The binder covers a largely hydrophobic surface of its target, a CRISPR locus-related DNA-binding protein from Sulfolobaceae. Several helices and a few strands form this surface, with acidic loops along its edge. The binder is a 66-residue minibinder that makes most of its contacts through the last of its three helices. Nothing here has been tested at the bench: the structures and all effects on binding are computed predictions.

Target sequence: MKSYIFTLGIHEDFAVRRLVSTNVGRDDVIVVLVKSPMTGGNRRAINGLSAVMSKMGLRDSVVKEIEVKDIFHVVDQVSEILKEVKDPLIVDISGGESKTLAIGIILAVAVNKRVGRIYLEEDEEVSFQIEDFRTAAEGLSSELLRVLSTVVANPGIRQEVIAEMTGKKLKTTMNVVGILKKRRLVYQKGRGDGIYPTKLGILISKLNQENNRK

Starting binder sequence: SKFERAARKLRRLIRRLDAGGDEPPSEEEIEELEDAVDDARDNAESVAEILIAAFLLHRAYKILRR

Backbone model:
């Protein structure tokens, strides 16, 4: 059993796509969040989603209006809603126009240490595990960041070359790369292959690169 | 870009507040943080910018928590 959390604007198509692509089941809980006050367009999208869900043999969604005054107020409201659903979460915040709502939901699932995956589509589609976001946002040691930045600058770099560039022993470098792989900031296609950054890894390196460029 | 400037401002403020340990921020520091949050949010447009804002705000939330 899994729980879905969607933001919805005036189009239900991405929510339908997510339900299908993640093999929604009859016992799964579907929560729809809309910015208060609910519009006629929101109601039409909710009805469109409900019609599709009915044809799929699903129970209807639980619809909640969220007051979007500020991000932290959103976090408080979503945190209360999260008490009513079980992990794992499938969170798709591609819908709606409110960046405040989207960011608030990311924060709410992260600070409540939920297990699940977040999907977001704007100029591109990105997804990541909630834990990976949370641990990256809490910070990485300078040693981890140095190796991560090296991989981001040199995709496919071999661990021996990383060790040479950082002046560290290969064993130490392999341990650091192992931690980065566990946190899904880098990946390796197979044993002995070079090291590649994940999208999340690139974002974390970008944050540190901007800080240094002052 | 306006987002990059807002994010740098927010990051610097968060680092300053983190250096103070567990001491709660002053009323002025809270106002500065809220303004920087608003600026970053208002100017975030791409997925990357939204996620960078979310990273920074996660840390701000931890500072402002209770």
């Amino acid at each position: 059993m899994k729980s879905y959390i969607f933001t919805l604007g005036i189009h239900e198509d991405f929510a339908v796509r997510r339900l299908v692509s993640t093999n929604v089941g009859r016992d799964d809980v579907i929560v729809v969040l809309v910015k208060s006050p609910m519009t006629g367009g929101n109601r039409r999208a909710i009805n469109g989603l409900s019609a599709v869900m009915s044809k799929m043999g699903l129970r209807d969604s639980v619809v909640k209006e969220i007051e979007v005054k500020d991000i932290f107020h959103v976090v408080d409201q979503v945190s209360e809603i999260l008490k009513e659903v079980k992990d794992p979460l499938i969170v798709d915040i591609s819908g709606g126009e409110s960046k405040t709502l989207a960011i608030g939901i990311i924060l709410a699932v992260a600070v409540n240490k939920r297990v699940g995956r977040i999907y977001l589509e704007e100029d591109e589609e990105v997804s990541f595990q909630i834990e990976d976001f949370r641990t990256a946002a809490e910070g990485l040691s300078s040693e981890l960041l140095r190796v991560l930045s090296t991989v981001v600058a040199n995709p496919g770099i071999r661990q021996e070359v990383i060790a040479e560039m950082t002046g560290k022993k290969l064993k130490t470098t392999m341990n650091v790369v192992g931690i980065l792989k566990k946190r899904r900031l880098v990946y390796q296609k197979g044993r002995g292959d070079g090291i590649y950054p994940t999208k999340l890894g690139i974002l974390i390196s970008k944050l540190n690169q901007e800080n240094n460029r002052k | 870009s306006k987002f990059e400037r807002a994010a740098r401002k927010l990051r610097r403020l968060i680092r300053r507040l983190d250096a103070g340990g567990d001491e709660p921020p002053s009323e002025e520091e809270i106002e500065e943080l809220e303004d920087a949050v608003d600026d970053a949010r208002d100017n975030a447009e791409s997925v990357a910018e939204i996620l960078i804002a979310a990273f920074l705000l996660h840390r701000a939330y931890k500072i402002l928590r209770r």

Each trial alters the working design, the best binder so far. Residues numbered up to 66 are the binder's, and higher numbers are the target's.

## Trial 1: position 54

Predicted binding by the Ala54Lys variant falls far behind that of the starting design. Ala54, in helix 3, rests against the target's Ile106 and Phe133, whereas the lysine variant cannot be placed reliably. A long, charged side chain probably finds neither room nor a partner in this hydrophobic spot.

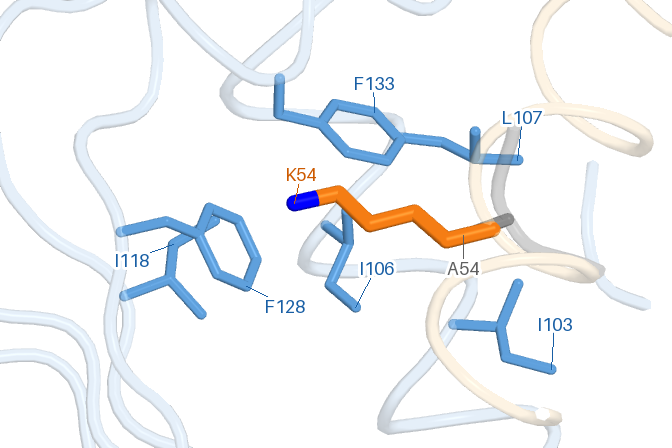
Ala54Lys laid onto the earlier pose near Ile106 and Phe133, with the old side chain gray, the new one orange and target residues blue. Here and below, any dashes link polar atoms that lie close in one sampled model; the text goes by what most predictions agree on, which may be fewer bonds.

## Trial 2: position 61

Tyr61Asp seems to diminish predicted affinity sharply. The tyrosine, late in helix 3, covers the target's Phe72, Val75 and Val111; with aspartate, no dependable binding arrangement emerges. A short carboxylate is presumably a poor cover for these nonpolar residues.

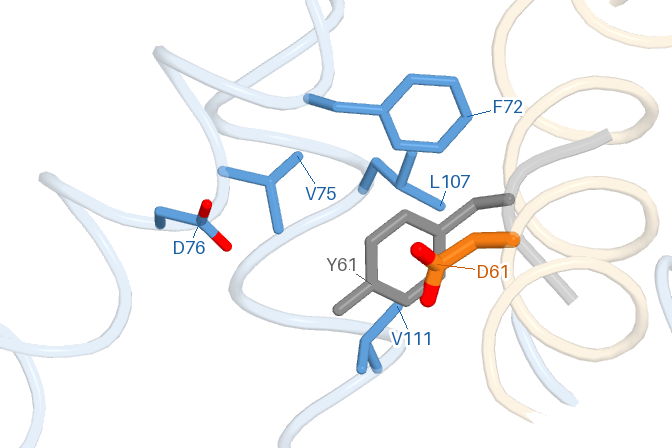
Tyr61Asp beside the target's Phe72, Val75 and Val111.

## Trial 3: position 47

Modelling Val47Lys suggests poorer binding to the target. At the start of helix 3, valine touches the target's Leu120, Glu121, Glu122, Glu124 and Val126. Lysine keeps only Leu120 and Glu122, and the backbone hydrogen bond shifts from Asp123 to Glu122. Despite the nearby acids, no salt bridge forms. The binder's Ile50 also loses its packing, so the long side chain may unseat this end of the helix.

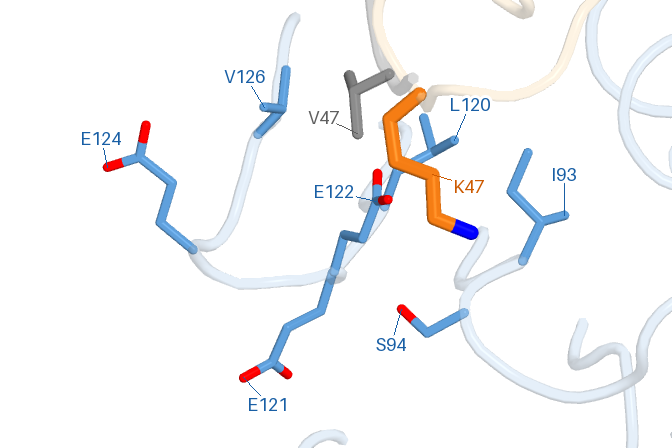
Val47Lys among the target's Leu120, Glu122 and Val126.

## Trial 4: positions 44 to 46

Introduced together, Ala44Gln, Glu45Trp and Ser46Arg give a predicted affinity that is severely compromised. In the loop before helix 3, Ala44 makes a backbone hydrogen bond to the target's Lys99, while the other two residues only graze the surface. The variant's placement is uncertain. Three larger side chains may crowd the turn, but none can be singled out.

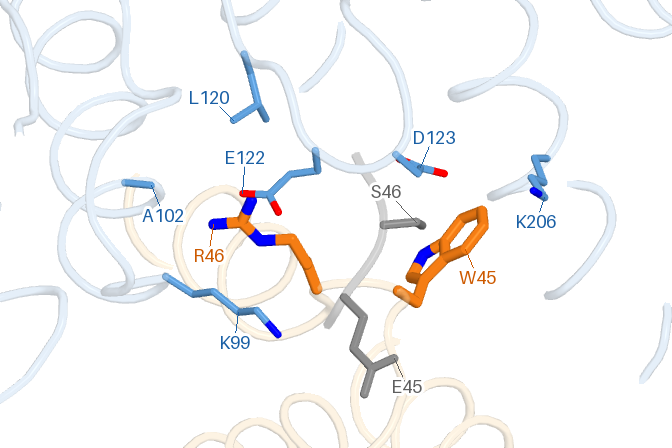
Glu45Trp and Ser46Arg laid onto the earlier pose near the target's Lys99, Glu122 and Asp123.

## Trial 5: position 15

Computed binding by the Arg15Gln variant trails that of the working design. The arginine, in helix 1, has no lasting contact here. Glutamine adds a hydrogen bond to the target's Asn211, and the binder's Arg59 gains one to the backbone of Ala137. These gains leave the decline unexplained.

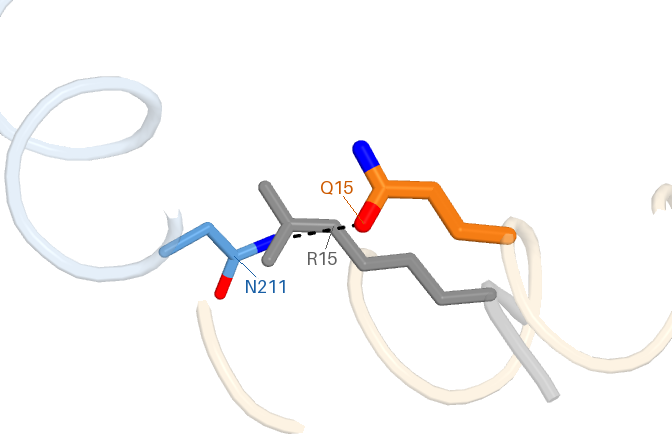
Arg15Gln next to the target's Asn211.

## Trial 6: positions 11, 44 and 58

Combining Arg11His, Ala44Tyr and His58Glu seems to weaken modelled affinity greatly. Beforehand, Arg11 brushes the target's Leu207, Ala44 bonds to Lys99, and His58 in helix 3 lies against Ala137. Afterwards, no trustworthy complex is found. Glutamate near the target's Glu138 or a bulky ring in the loop could be responsible, but the trial does not separate the changes.

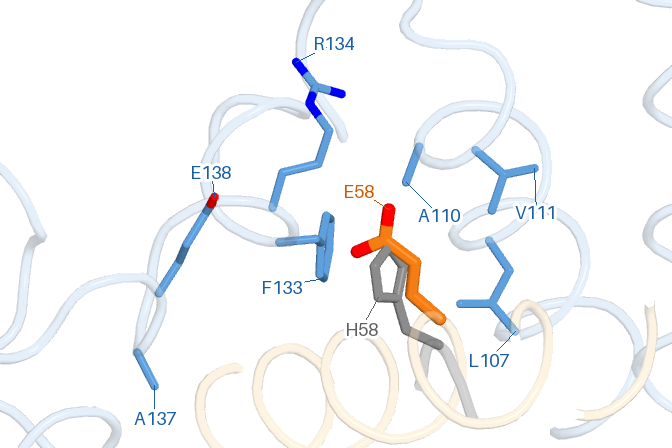
His58Glu near the target's Leu107, Ala137 and Glu138.

## Trial 7: position 51

Calculations on Leu51Val suggest better binding to the target, and this variant becomes the working design. Leucine in helix 3 meets the target's Val126, Phe128 and Leu203. Valine retains only Phe128 in this model, and the neighbouring Ile50 loses Ile103 and Glu122. Lost contacts cannot explain a gain, though a smaller hydrophobic side chain may let the helix settle more comfortably.

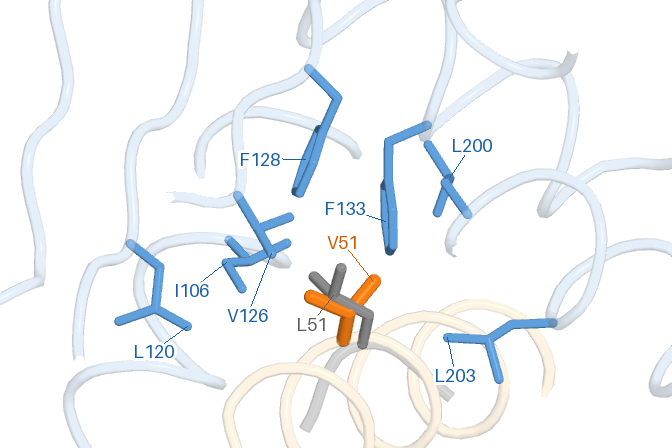
Leu51Val facing the target's Val126, Phe128 and Leu203.

## Trial 8: position 61

Placed in the working design, Tyr61Val gives a predicted affinity that is much reduced. Valine reaches the target's Phe72 but gives up Val75 and Val111, and the salt bridge from the binder's Arg65 to Asp76 disappears. Hydrophobicity alone appears insufficient: valine is short, and its branching close to the backbone may suit this stretch of helix poorly.

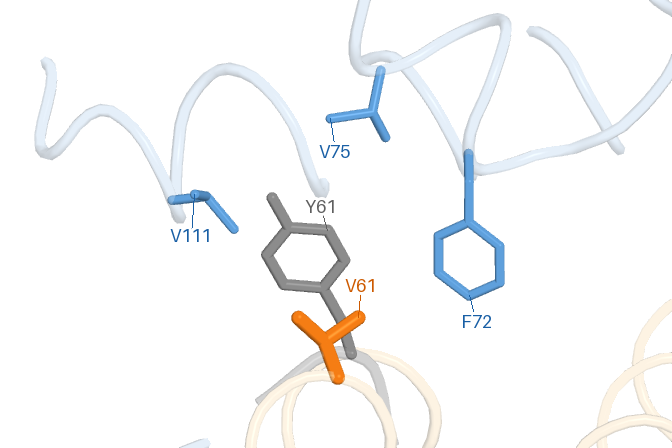
Tyr61Val with the target's Phe72, Val75 and Val111.

## Trial 9: positions 15 and 47

Predicted binding by the variant with Arg15Ala and Val47Ala surpasses that of the working design, so both changes are kept. Ala15 forfeits a salt bridge that arginine had by now formed with the target's Glu210. Ala47 preserves valine's contacts with Leu120, Glu122 and Val126 and adds a backbone hydrogen bond to Asp123, while Ile50 regains Glu122. A closer fit against the acidic loop is plausible, although either change could account for the gain.

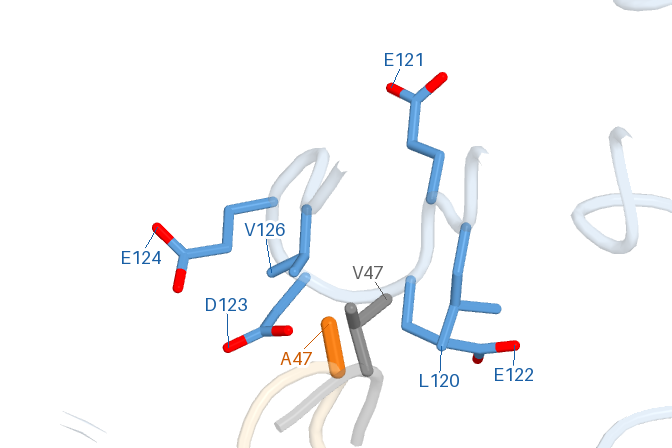
Val47Ala beside the target's Leu120, Glu122, Asp123 and Val126.

## Trial 10: position 55

Phe55Ile seems to enhance computed affinity and is carried forward. Both side chains, midway along helix 3, contact the target's Phe133, Ala137 and Ile204. Isoleucine trades the ring's contacts with Ala136 and Leu200 for one with Leu207. A compact aliphatic group probably fits between these target helices better than a flat ring.

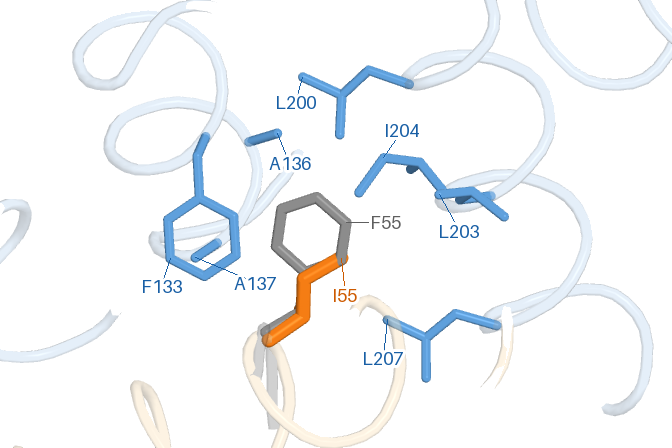
Phe55Ile among the target's Phe133, Ala137, Ile204 and Leu207.

## Trial 11: positions 61 and 64

Modelling Tyr61Leu with Leu64Trp suggests essentially unchanged binding, and the working design stays as it is. Leu61 touches only the target's Phe72, and Trp64, at the end of helix 3, meets that same ring as leucine did. Leu61 loses the same contacts as Val61 in trial 8, so those losses need not be costly. Leucine may suit the helix better, or tryptophan may compensate.

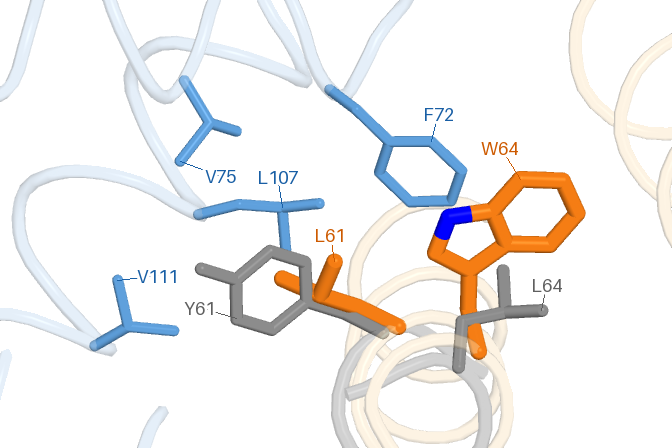
Tyr61Leu and Leu64Trp near the target's Phe72, Val75 and Val111.

## Trial 12: positions 34, 58 and 61

Introduced as a set, Glu34Leu, His58Phe and Tyr61Arg give a predicted affinity that is improved, and all three enter the working design. Position 34, in helix 2, had no steady partner and now leans on the target's Phe72. His58 touched Leu107, Phe133 and Ala137; phenylalanine lets go of Phe133 but adds Ala110, Val111, Arg134 and Glu138. Arg61 loses Val75 yet holds Phe72 and Val111, presumably through its long hydrocarbon stem. Broader nonpolar coverage may outweigh a few losses elsewhere, but the credit belongs to the set.

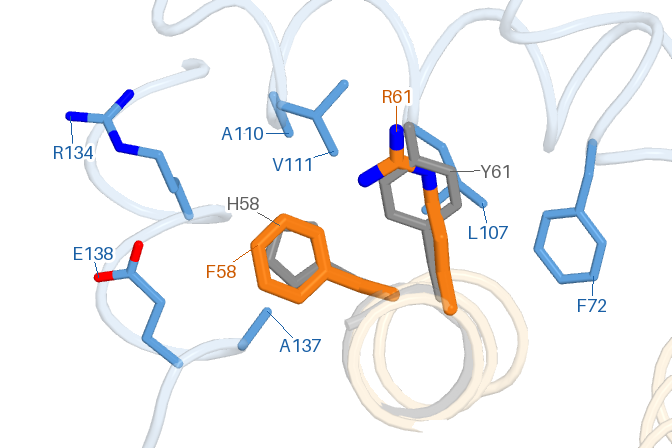
His58Phe and Tyr61Arg against the target's Phe72, Leu107, Val111 and Ala137.

## Trial 13: positions 41, 52 and 58

Modelled binding by the variant with Arg41Lys, Ile52Glu and Phe58Ile falls short of the working design's. In helix 2, Lys41 keeps the target's Ile71 but loses arginine's packing and hydrogen bond with Thr100. Glu52 retains Leu203 and adds Leu207 and a salt bridge to Lys206. Ile58 reaches just Leu107, Phe133 and Ala137, much as histidine did. The new salt bridge apparently cannot offset the combined losses.

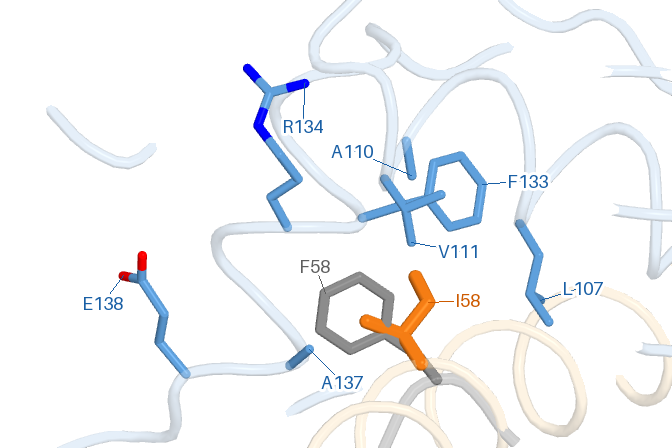
Phe58Ile near the target's Leu107, Val111, Phe133 and Ala137.

## Trial 14: positions 47, 55 and 61

Together, Ala47Ile, Ile55Asp and Arg61Tyr seem to cut predicted affinity steeply. Ile47 picks up the target's Glu121 but loses the backbone bond to Asp123, and Ile50 parts from Leu120 and Glu122. Asp55 abandons Ile204 and Leu207, while Tyr61 recovers Val75. A carboxylate in the hydrophobic site at 55 is a likely liability, though bulk at 47 may contribute.

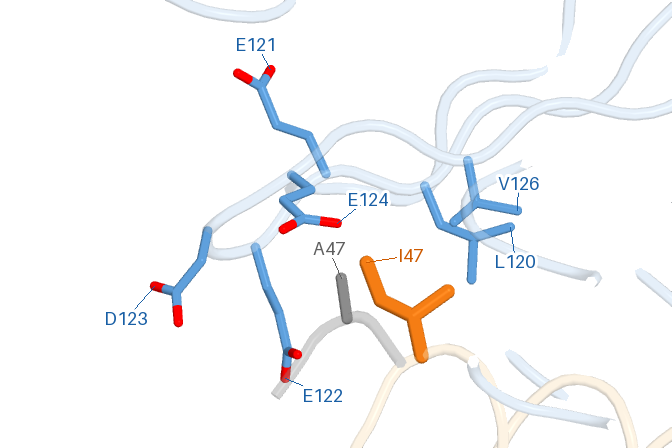
Ala47Ile beside the target's Leu120, Glu121, Asp123 and Val126.

## Trial 15: positions 51, 58 and 61

Calculations on Val51Met, Phe58Trp and Arg61Gln together suggest far poorer binding. Met51 touches the target's Phe128 and Leu203, as valine now does, and Trp58 has the same partners as phenylalanine. Gln61 loses Val111, and the binder's Arg59 loses its hold on Ala136 and Ala137. These modest differences hardly explain so large a drop; the bulkier residues at 51 and 58 may overfill their sites.

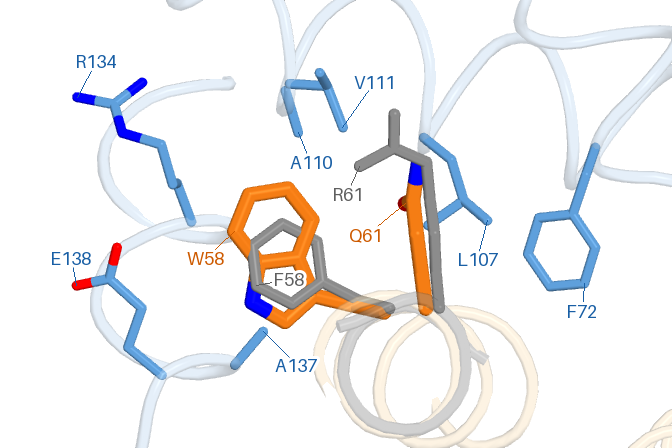
Phe58Trp and Arg61Gln near the target's Phe72, Val111, Arg134 and Ala137.

## Trial 16: positions 42, 47 and 56

Brought in together, Asp42Val, Ala47Asn and Leu56Asp give a predicted affinity that is roughly conserved, and they are not adopted. Positions 42 and 44 lose their backbone bonds to the target's Lys99, and Asp56 only skims Leu207, which leucine packed against. Asn47 gives up Glu122, Asp123 and Val126 but hydrogen-bonds to the backbone of Leu120 and Glu124, while the binder's Arg8 gains a salt bridge to Glu210. Gains and losses may simply cancel.

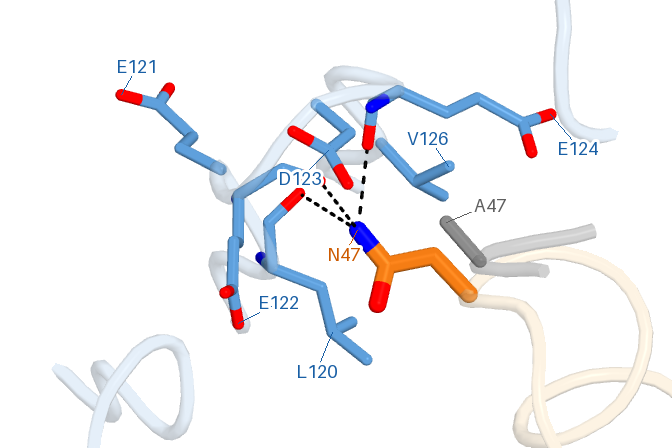
Ala47Asn alongside the target's Leu120, Glu122 and Glu124.

## The resulting design

The best design overall comes from trial 12 and carries Arg15Ala, Glu34Leu, Val47Ala, Leu51Val, Phe55Ile, His58Phe and Tyr61Arg. It is predicted to bind far better than the starting design, and its interface is modelled with confidence.

Final binder sequence: SKFERAARKLRRLIARLDAGGDEPPSEEEIEELLDAVDDARDNAESAAEIVIAAILLFRARKILRR

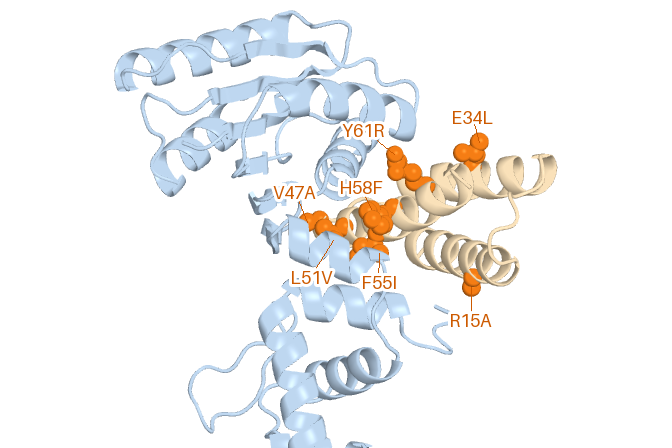
The final complex, with the target pale blue, the binder pale orange and side chains that differ from the start shown as orange spheres.

## What this target wants

The predictions favor a nonpolar stripe along the binder's helix 3, with each side chain sized to its site. That means alanine at 54 against the target's Ile106 and Phe133, valine at 51 against Phe128, and isoleucine at 55 by Ile204 and Leu207. With less certainty, since these came in combinations, they favor a small residue at 47 and phenylalanine at 58, spanning Leu107, Val111 and Ala137.

Position 61 appears to want a long nonpolar surface, such as arginine or tyrosine offers, over the target's Phe72 and Val111, with the binder's Leu34 and Leu64 also meeting Phe72. The favored design keeps Ile50 on Leu120, Arg41 on Thr100, and backbone bonds to Lys99 and Asp123.

The predictions argue against lysine at 47 or 54 and against aspartate or valine at 61. Combined changes also cast doubt on acids at 55 or 58, extra bulk at 51 or 58, and large residues in the loop from 44 to 46. Throughout, a good fit appears to matter more than added contacts.